# An antibody Fv against UPF0125 protein HMPREF1487_06685

The starting design was an antibody Fv set against strands and neighbouring loops of UPF0125 protein HMPREF1487_06685, from Gammaproteobacteria. All structures here were computed, and the binding outcomes drawn from them were predictions, not measurements.

Target sequence: MAERITIEVALALHDEQALIAQEVPVGTTVREALELSGMAERFPKVPIDTLAVGLFGKVIPDADTRVLEAGDRIELYRPLIADPKEARKRRAELAKARKEGGAD

Starting design: VH: QVQLVQSGAEVKKPGASVKVSCKASGYTFTSYLIHWVRQAPGQGLEWMGYIAPENGVTKYAQNFQDRVTMTRDTSISTAYMELSRLRSDDTAVYYCARLGIFGKSGRAFDYWGQGTTVTVSS VL: DIVMSQSPSSLSASVGDRVTITCKSSQSIFNELFGKNFLAWYQQKPGKSPKLLIYWASSRESGVPDRFSGSGSGTDFTLTISSLQPEDFATYYCQQGQRGITFGQGTKLEIK

Numbering runs sequentially along each chain. Binder residues are marked heavy or light, and unmarked residues belong to the target.

The heavy chain covered the strands carrying target E8, A12 and Q17 to E23, with salt bridges from heavy E54 to R42 and from heavy R107 to E8. The light chain met the target loop around F56 and G57 and reached R73, E75 and Y77. Each round began from the best design so far.

## Round 1: light L33M + F34M + E61Q

Light L33 lay against target G57, K58, E75 and Y77, light F34 touched A12, and light E61 had no lasting contact. The predicted outcome for target engagement was an improvement, and all three changes were kept.

Light M33 retained the backbone hydrogen bond to G57 and packed against G57, V59 and Y77. Light M34 turned to Y77, while light Q61 stayed unengaged. Flexible methionines may have fitted better around Y77, but no change was tested alone.

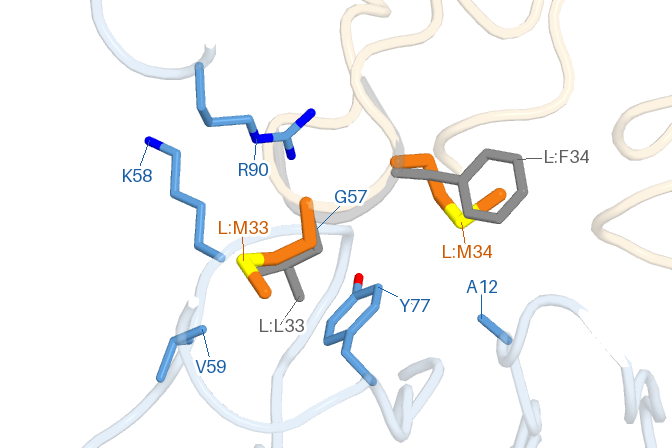
Light L33M + F34M near target G57, V59 and Y77, with the old binder laid onto the new pose, old side chains gray, new ones orange and target residues blue. Each close-up shows one of several predicted models, with close polar atoms joined by dashes; a bond that most other predictions lack is treated as absent in the text.

## Round 2: heavy F102L

Heavy F102 rested on target A10, A12, R73 and E75. With leucine, predicted association was on par with the best design so far, and phenylalanine stayed. Leucine held these contacts except A12, suggesting that a smaller hydrophobic group could do much the same job.

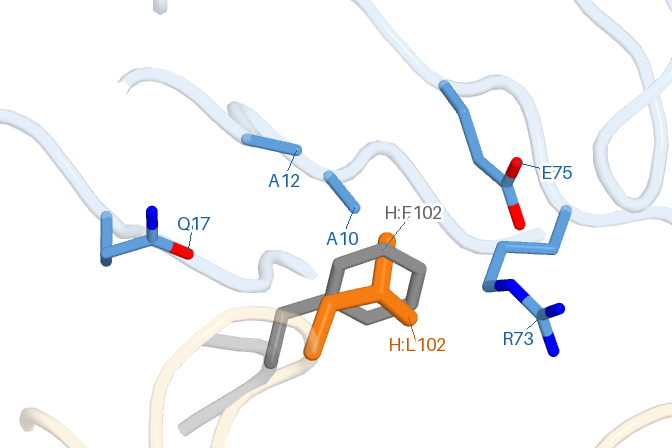
Heavy F102L beside target A10, A12, R73 and E75.

## Round 3: heavy E54W + heavy V57N + light R99M

Heavy E54 paired with target R42, heavy V57 lay along A21 to E23, and light R99 touched F56. This binder was predicted to be far looser and was dropped. It could not be placed reliably on the target, so neither contacts nor any single change could explain the loss.

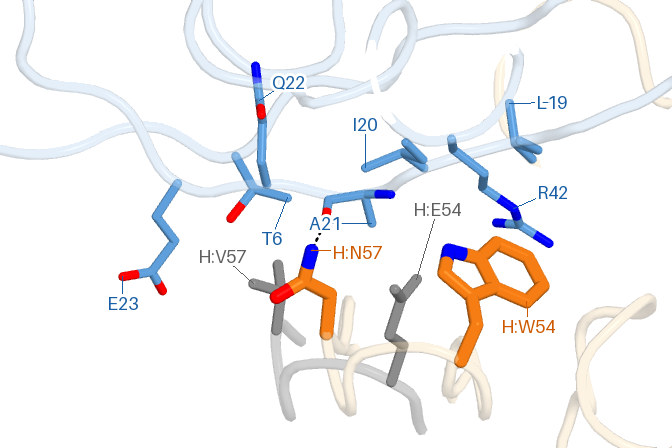
Heavy E54W + V57N near target A21, Q22, E23 and R42.

## Round 4: light F38Q

Light F38 only grazed target R73. The computed effect on engagement was a loss, so phenylalanine remained. Glutamine also grazed R73, but heavy F102 stopped packing there and light Q98 lost a hydrogen bond to it. The ring probably helped organize its neighbours around R73.

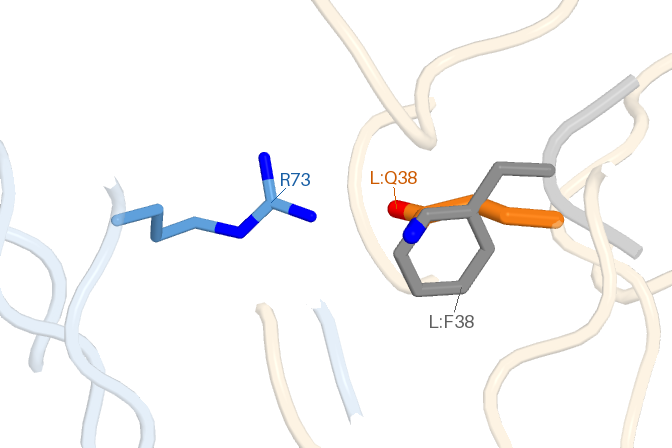
Light F38Q beside target R73.

## Round 5: light S59N

Light S59, in CDR-L2, made no consistent target contact. Modelled association matched the best design so far, and the change was not adopted. Asparagine found no partner either, presumably because the position lay outside the interface.

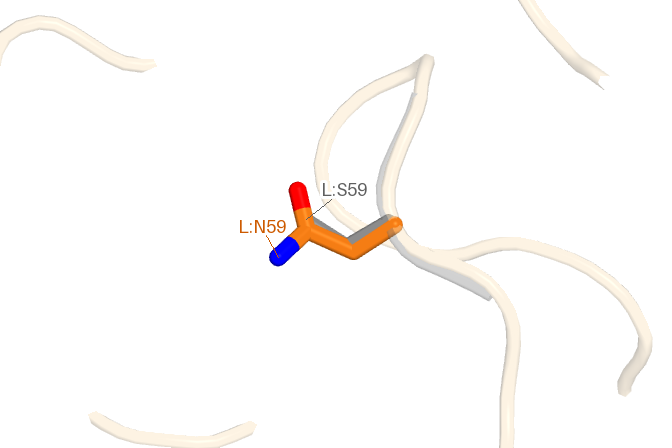
Light S59N, old binder overlaid on the new pose, with no target residue close enough to draw.

## Round 6: heavy A108D

Heavy A108, though in CDR-H3, had no stable target contact. The variant was predicted to bind about equally well, and alanine stayed. Aspartate was also unengaged, so its charge apparently mattered little.

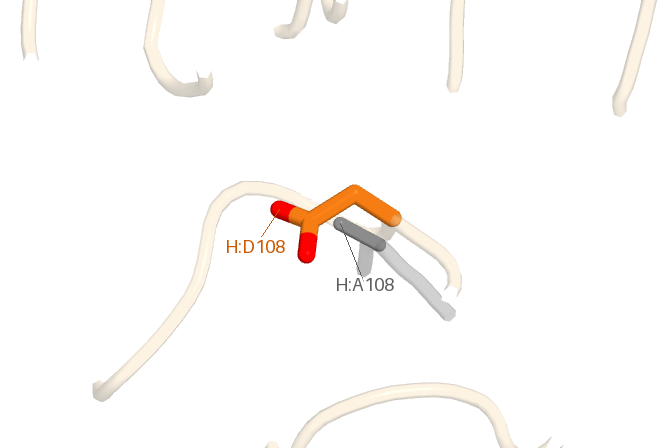
Heavy A108D, with no target residue near enough to show.

## Round 7: heavy I101S

Heavy I101 leaned on target Q17. Predicted engagement was essentially unchanged, and isoleucine was retained. Serine gave up the contact, which suggested that this packing contributed little.

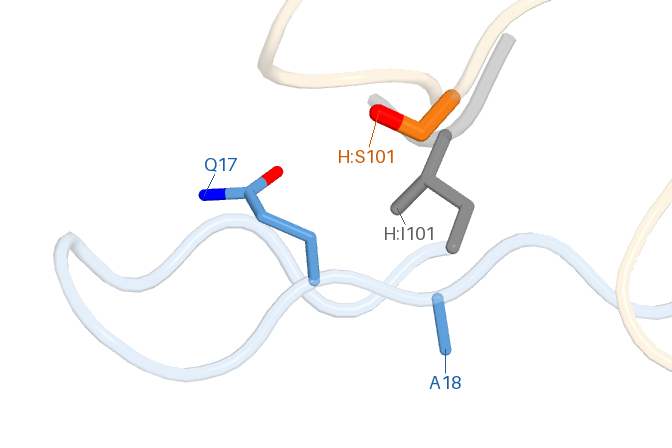
Heavy I101S near target Q17 and A18.

## Round 8: heavy L33F

Heavy L33, in CDR-H1, only brushed target E8 and L19. With phenylalanine, computed association was favored over the best design so far, and the change was carried forward. The ring lay across L19, I20 and A21, although heavy V57 lost E23. The larger side chain probably filled space that leucine had left open along the strand.

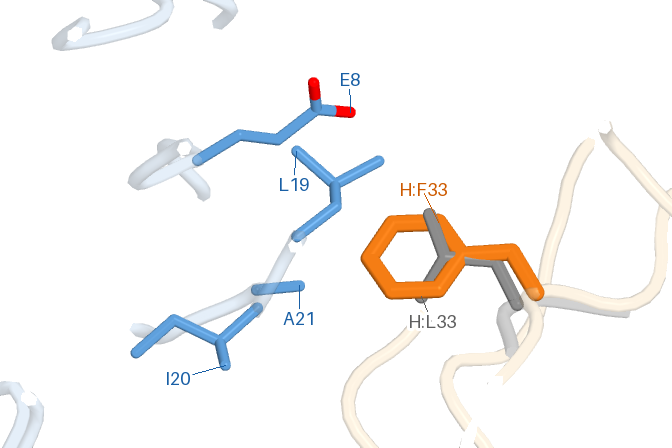
Heavy L33F beside target E8, L19, I20 and A21.

## Round 9: light M33I

Light M33 packed against target G57, V59 and Y77. The isoleucine variant was expected to bind more loosely, so methionine stayed. Isoleucine preserved the backbone bond to G57 but exchanged V59 for E75. The original leucine had also missed V59, so an unbranched chain may have reached it more easily.

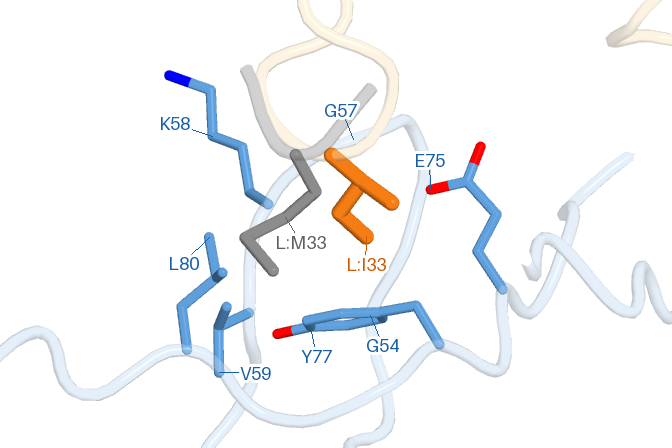
Light M33I among target G57, V59, E75 and Y77.

## Round 10: heavy R107Y

Heavy R107 formed a salt bridge with target E8 but also sat near the positive R73. The predicted result for engagement was an improvement, and tyrosine was kept.

Tyrosine hydrogen-bonded to E8 and packed against it. The light G97 backbone gained a hydrogen bond to R73, and light M33 reached K58. Relieving charge repulsion while still engaging E8 probably outweighed the lost salt bridge.

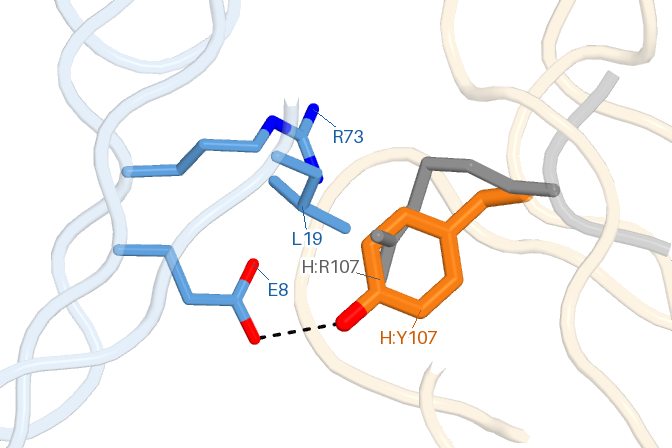
Heavy R107Y near target E8, L19 and R73.

## Round 11: light N31Y

Light N31 touched target G57 and hydrogen-bonded to E75 and Y77. With tyrosine, modelled association was strongly disfavored, and the change was rejected. The ring contacted G57 and E75 without those hydrogen bonds, while light M33 lost A52 and light M34 lost Y77. Its bulk likely disrupted a compact polar site.

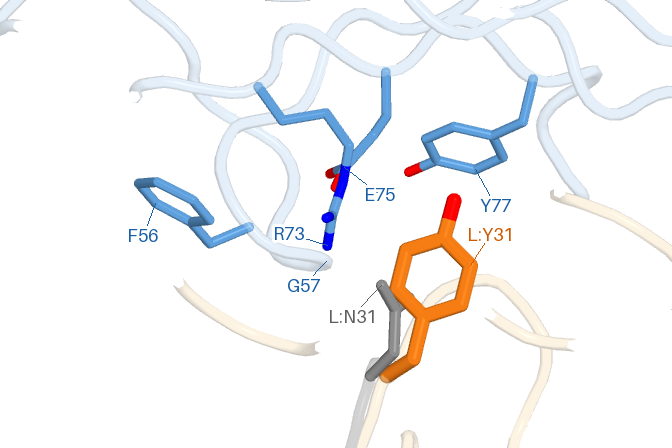
Light N31Y beside target G57, E75 and Y77.

## Round 12: heavy N55M + light M34W + light R99G

Heavy N55 hydrogen-bonded to the target A21 backbone, light M34 touched Y77, and light R99 rested on F56. This binder was predicted to be much looser and was discarded.

Heavy M55 had no lasting contact, light W34 moved to A12, and light G99 scarcely reached F56. Despite some new packing elsewhere, heavy F102 lost R73 and E75, and heavy Y107 stopped packing against E8. Any of the changes could have contributed.

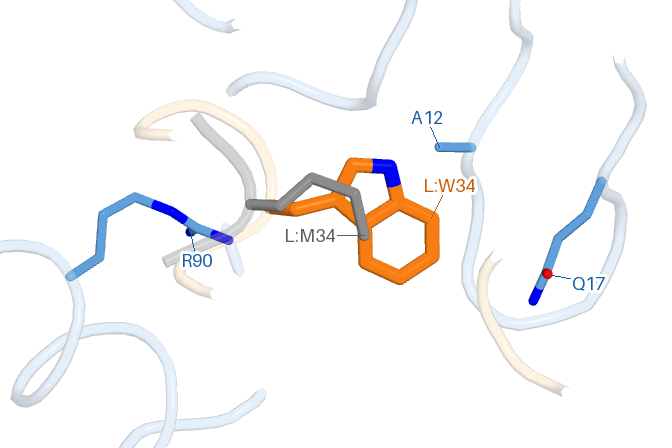
Light M34W near target A12, Q17 and R90, with the old binder overlaid on the new pose.

## Round 13: heavy G103R

Heavy G103 hydrogen-bonded to target Q17 through its backbone. The computed outcome was a loss of engagement, so glycine stayed. Arginine kept that bond and added packing on Q17, but the pose shifted. Heavy F102 lost R73 and E75, and heavy Y107 lost its bond to E8. Accommodating the long side chain probably displaced more useful contacts.

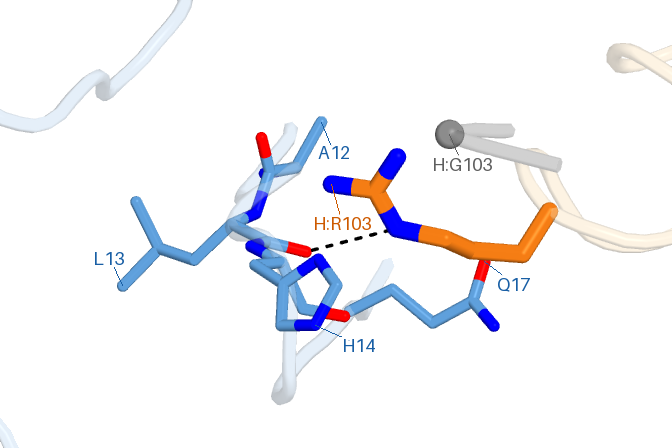
Heavy G103R near target A12, H14 and Q17, with the old binder overlaid on the new pose.

## Round 14: heavy F33H

Heavy F33 covered target L19, I20 and A21. With histidine, predicted association was level with the best design so far, and phenylalanine remained. Histidine lost I20 but hydrogen-bonded to the L19 backbone. Heavy K59 also gained T6 and G71, and heavy K104 bonded to the H14 backbone. These gains may have offset the reduced packing.

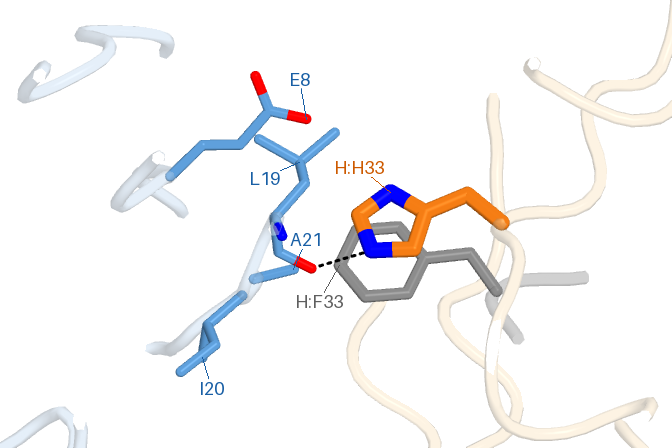
Heavy F33H beside target L19, I20 and A21.

## Round 15: heavy E54W + F102E + Y107W

Heavy E54 paired with target R42, heavy F102 covered A10, A12, R73 and E75, and heavy Y107 bonded to E8. Binding was predicted to be far weaker, and none of the changes was kept.

Heavy W54 instead touched I20, heavy W107 touched A10, and heavy E102 merely skimmed Q17. Heavy I101 and G103 both lost Q17. Giving up polar pairings and hydrophobic packing together was the likely cause, though their shares could not be separated.

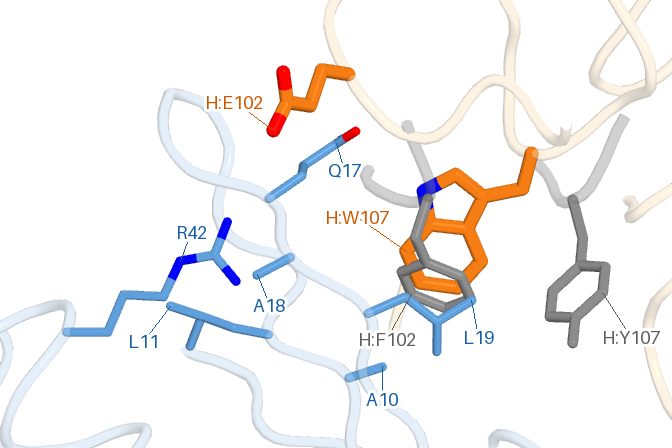
Heavy F102E + Y107W near target A10, Q17 and L19, with the old binder overlaid on the new pose.

## Round 16: heavy F102D

Heavy F102 again began on target A10, A12, R73 and E75. The modelled effect on engagement was a loss, and phenylalanine stayed. Aspartate left that patch and only grazed Q17, while heavy Y107 lost E8 and light M34 lost Y77. Since leucine had been tolerated, the site probably needed hydrophobic bulk, and E75 may have repelled the acid.

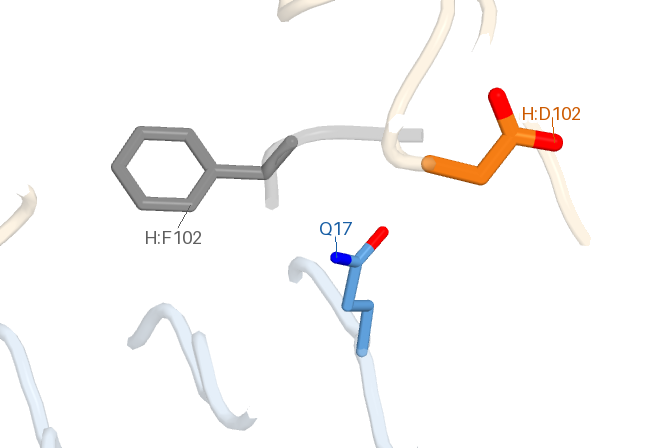
Heavy F102D near target Q17.

## Round 17: heavy Y50N

Heavy Y50 hydrogen-bonded to target E8 and packed against E8 and A21. The variant was expected to bind more loosely and was set aside. Asparagine hardly reached E8, apparently being too short to replace either the hydroxyl or the ring.

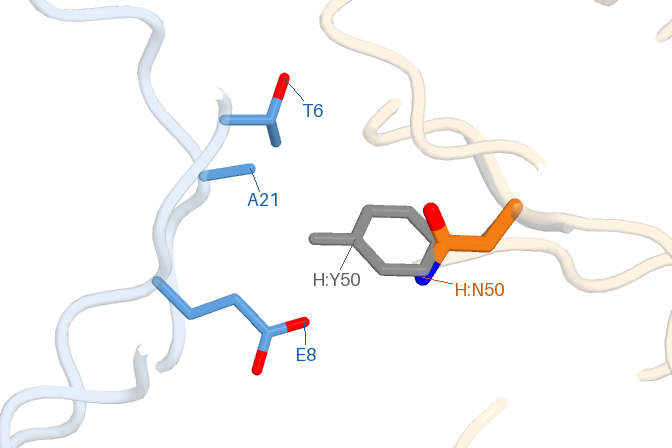
Heavy Y50N near target T6, E8 and A21.

## The final design and what the target favored

The best design overall came from round 10 and carried heavy L33F + R107Y with light L33M + F34M + E61Q. It was predicted to bind far better than the start, with a confidently modelled interface.

Final design: VH: QVQLVQSGAEVKKPGASVKVSCKASGYTFTSYFIHWVRQAPGQGLEWMGYIAPENGVTKYAQNFQDRVTMTRDTSISTAYMELSRLRSDDTAVYYCARLGIFGKSGYAFDYWGQGTTVTVSS VL: DIVMSQSPSSLSASVGDRVTITCKSSQSIFNEMMGKNFLAWYQQKPGKSPKLLIYWASSRQSGVPDRFSGSGSGTDFTLTISSLQPEDFATYYCQQGQRGITFGQGTKLEIK

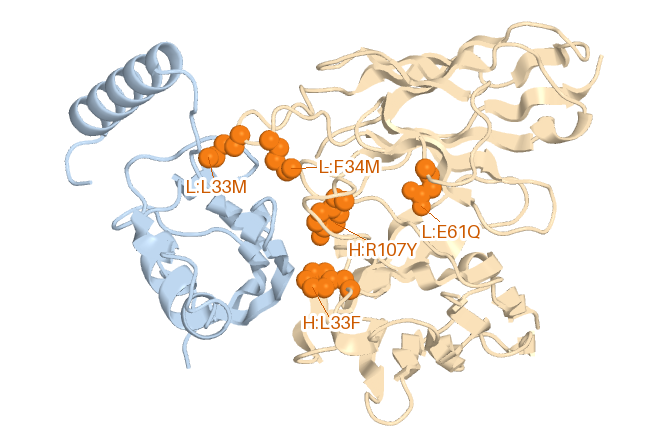
The whole final complex, with the target pale blue, the binder pale orange and side chains that differ from the start as orange spheres.

On the heavy chain, the predictions favored a ring at position 33 along target L19 to A21, a hydrophobic residue at 102 over A10, R73 and E75, and tyrosines at 50 and 107 to engage E8. On the light chain, they favored a compact hydrogen-bonding asparagine at 31 for E75 and Y77, methionine at 33 against the G57 loop, and a supporting phenylalanine at 38. Light M34 and R99 and heavy E54, N55 and V57 also lined the interface, but were changed only in combinations.

The predictions argued against arginine at heavy 107 beside target R73, an acid at heavy 102, a short side chain at heavy 50, isoleucine at light 33, and bulky replacements at light 31 or heavy 103. Above all, they favored changes that left the neighbouring contacts to target E8, R73 and Y77 intact.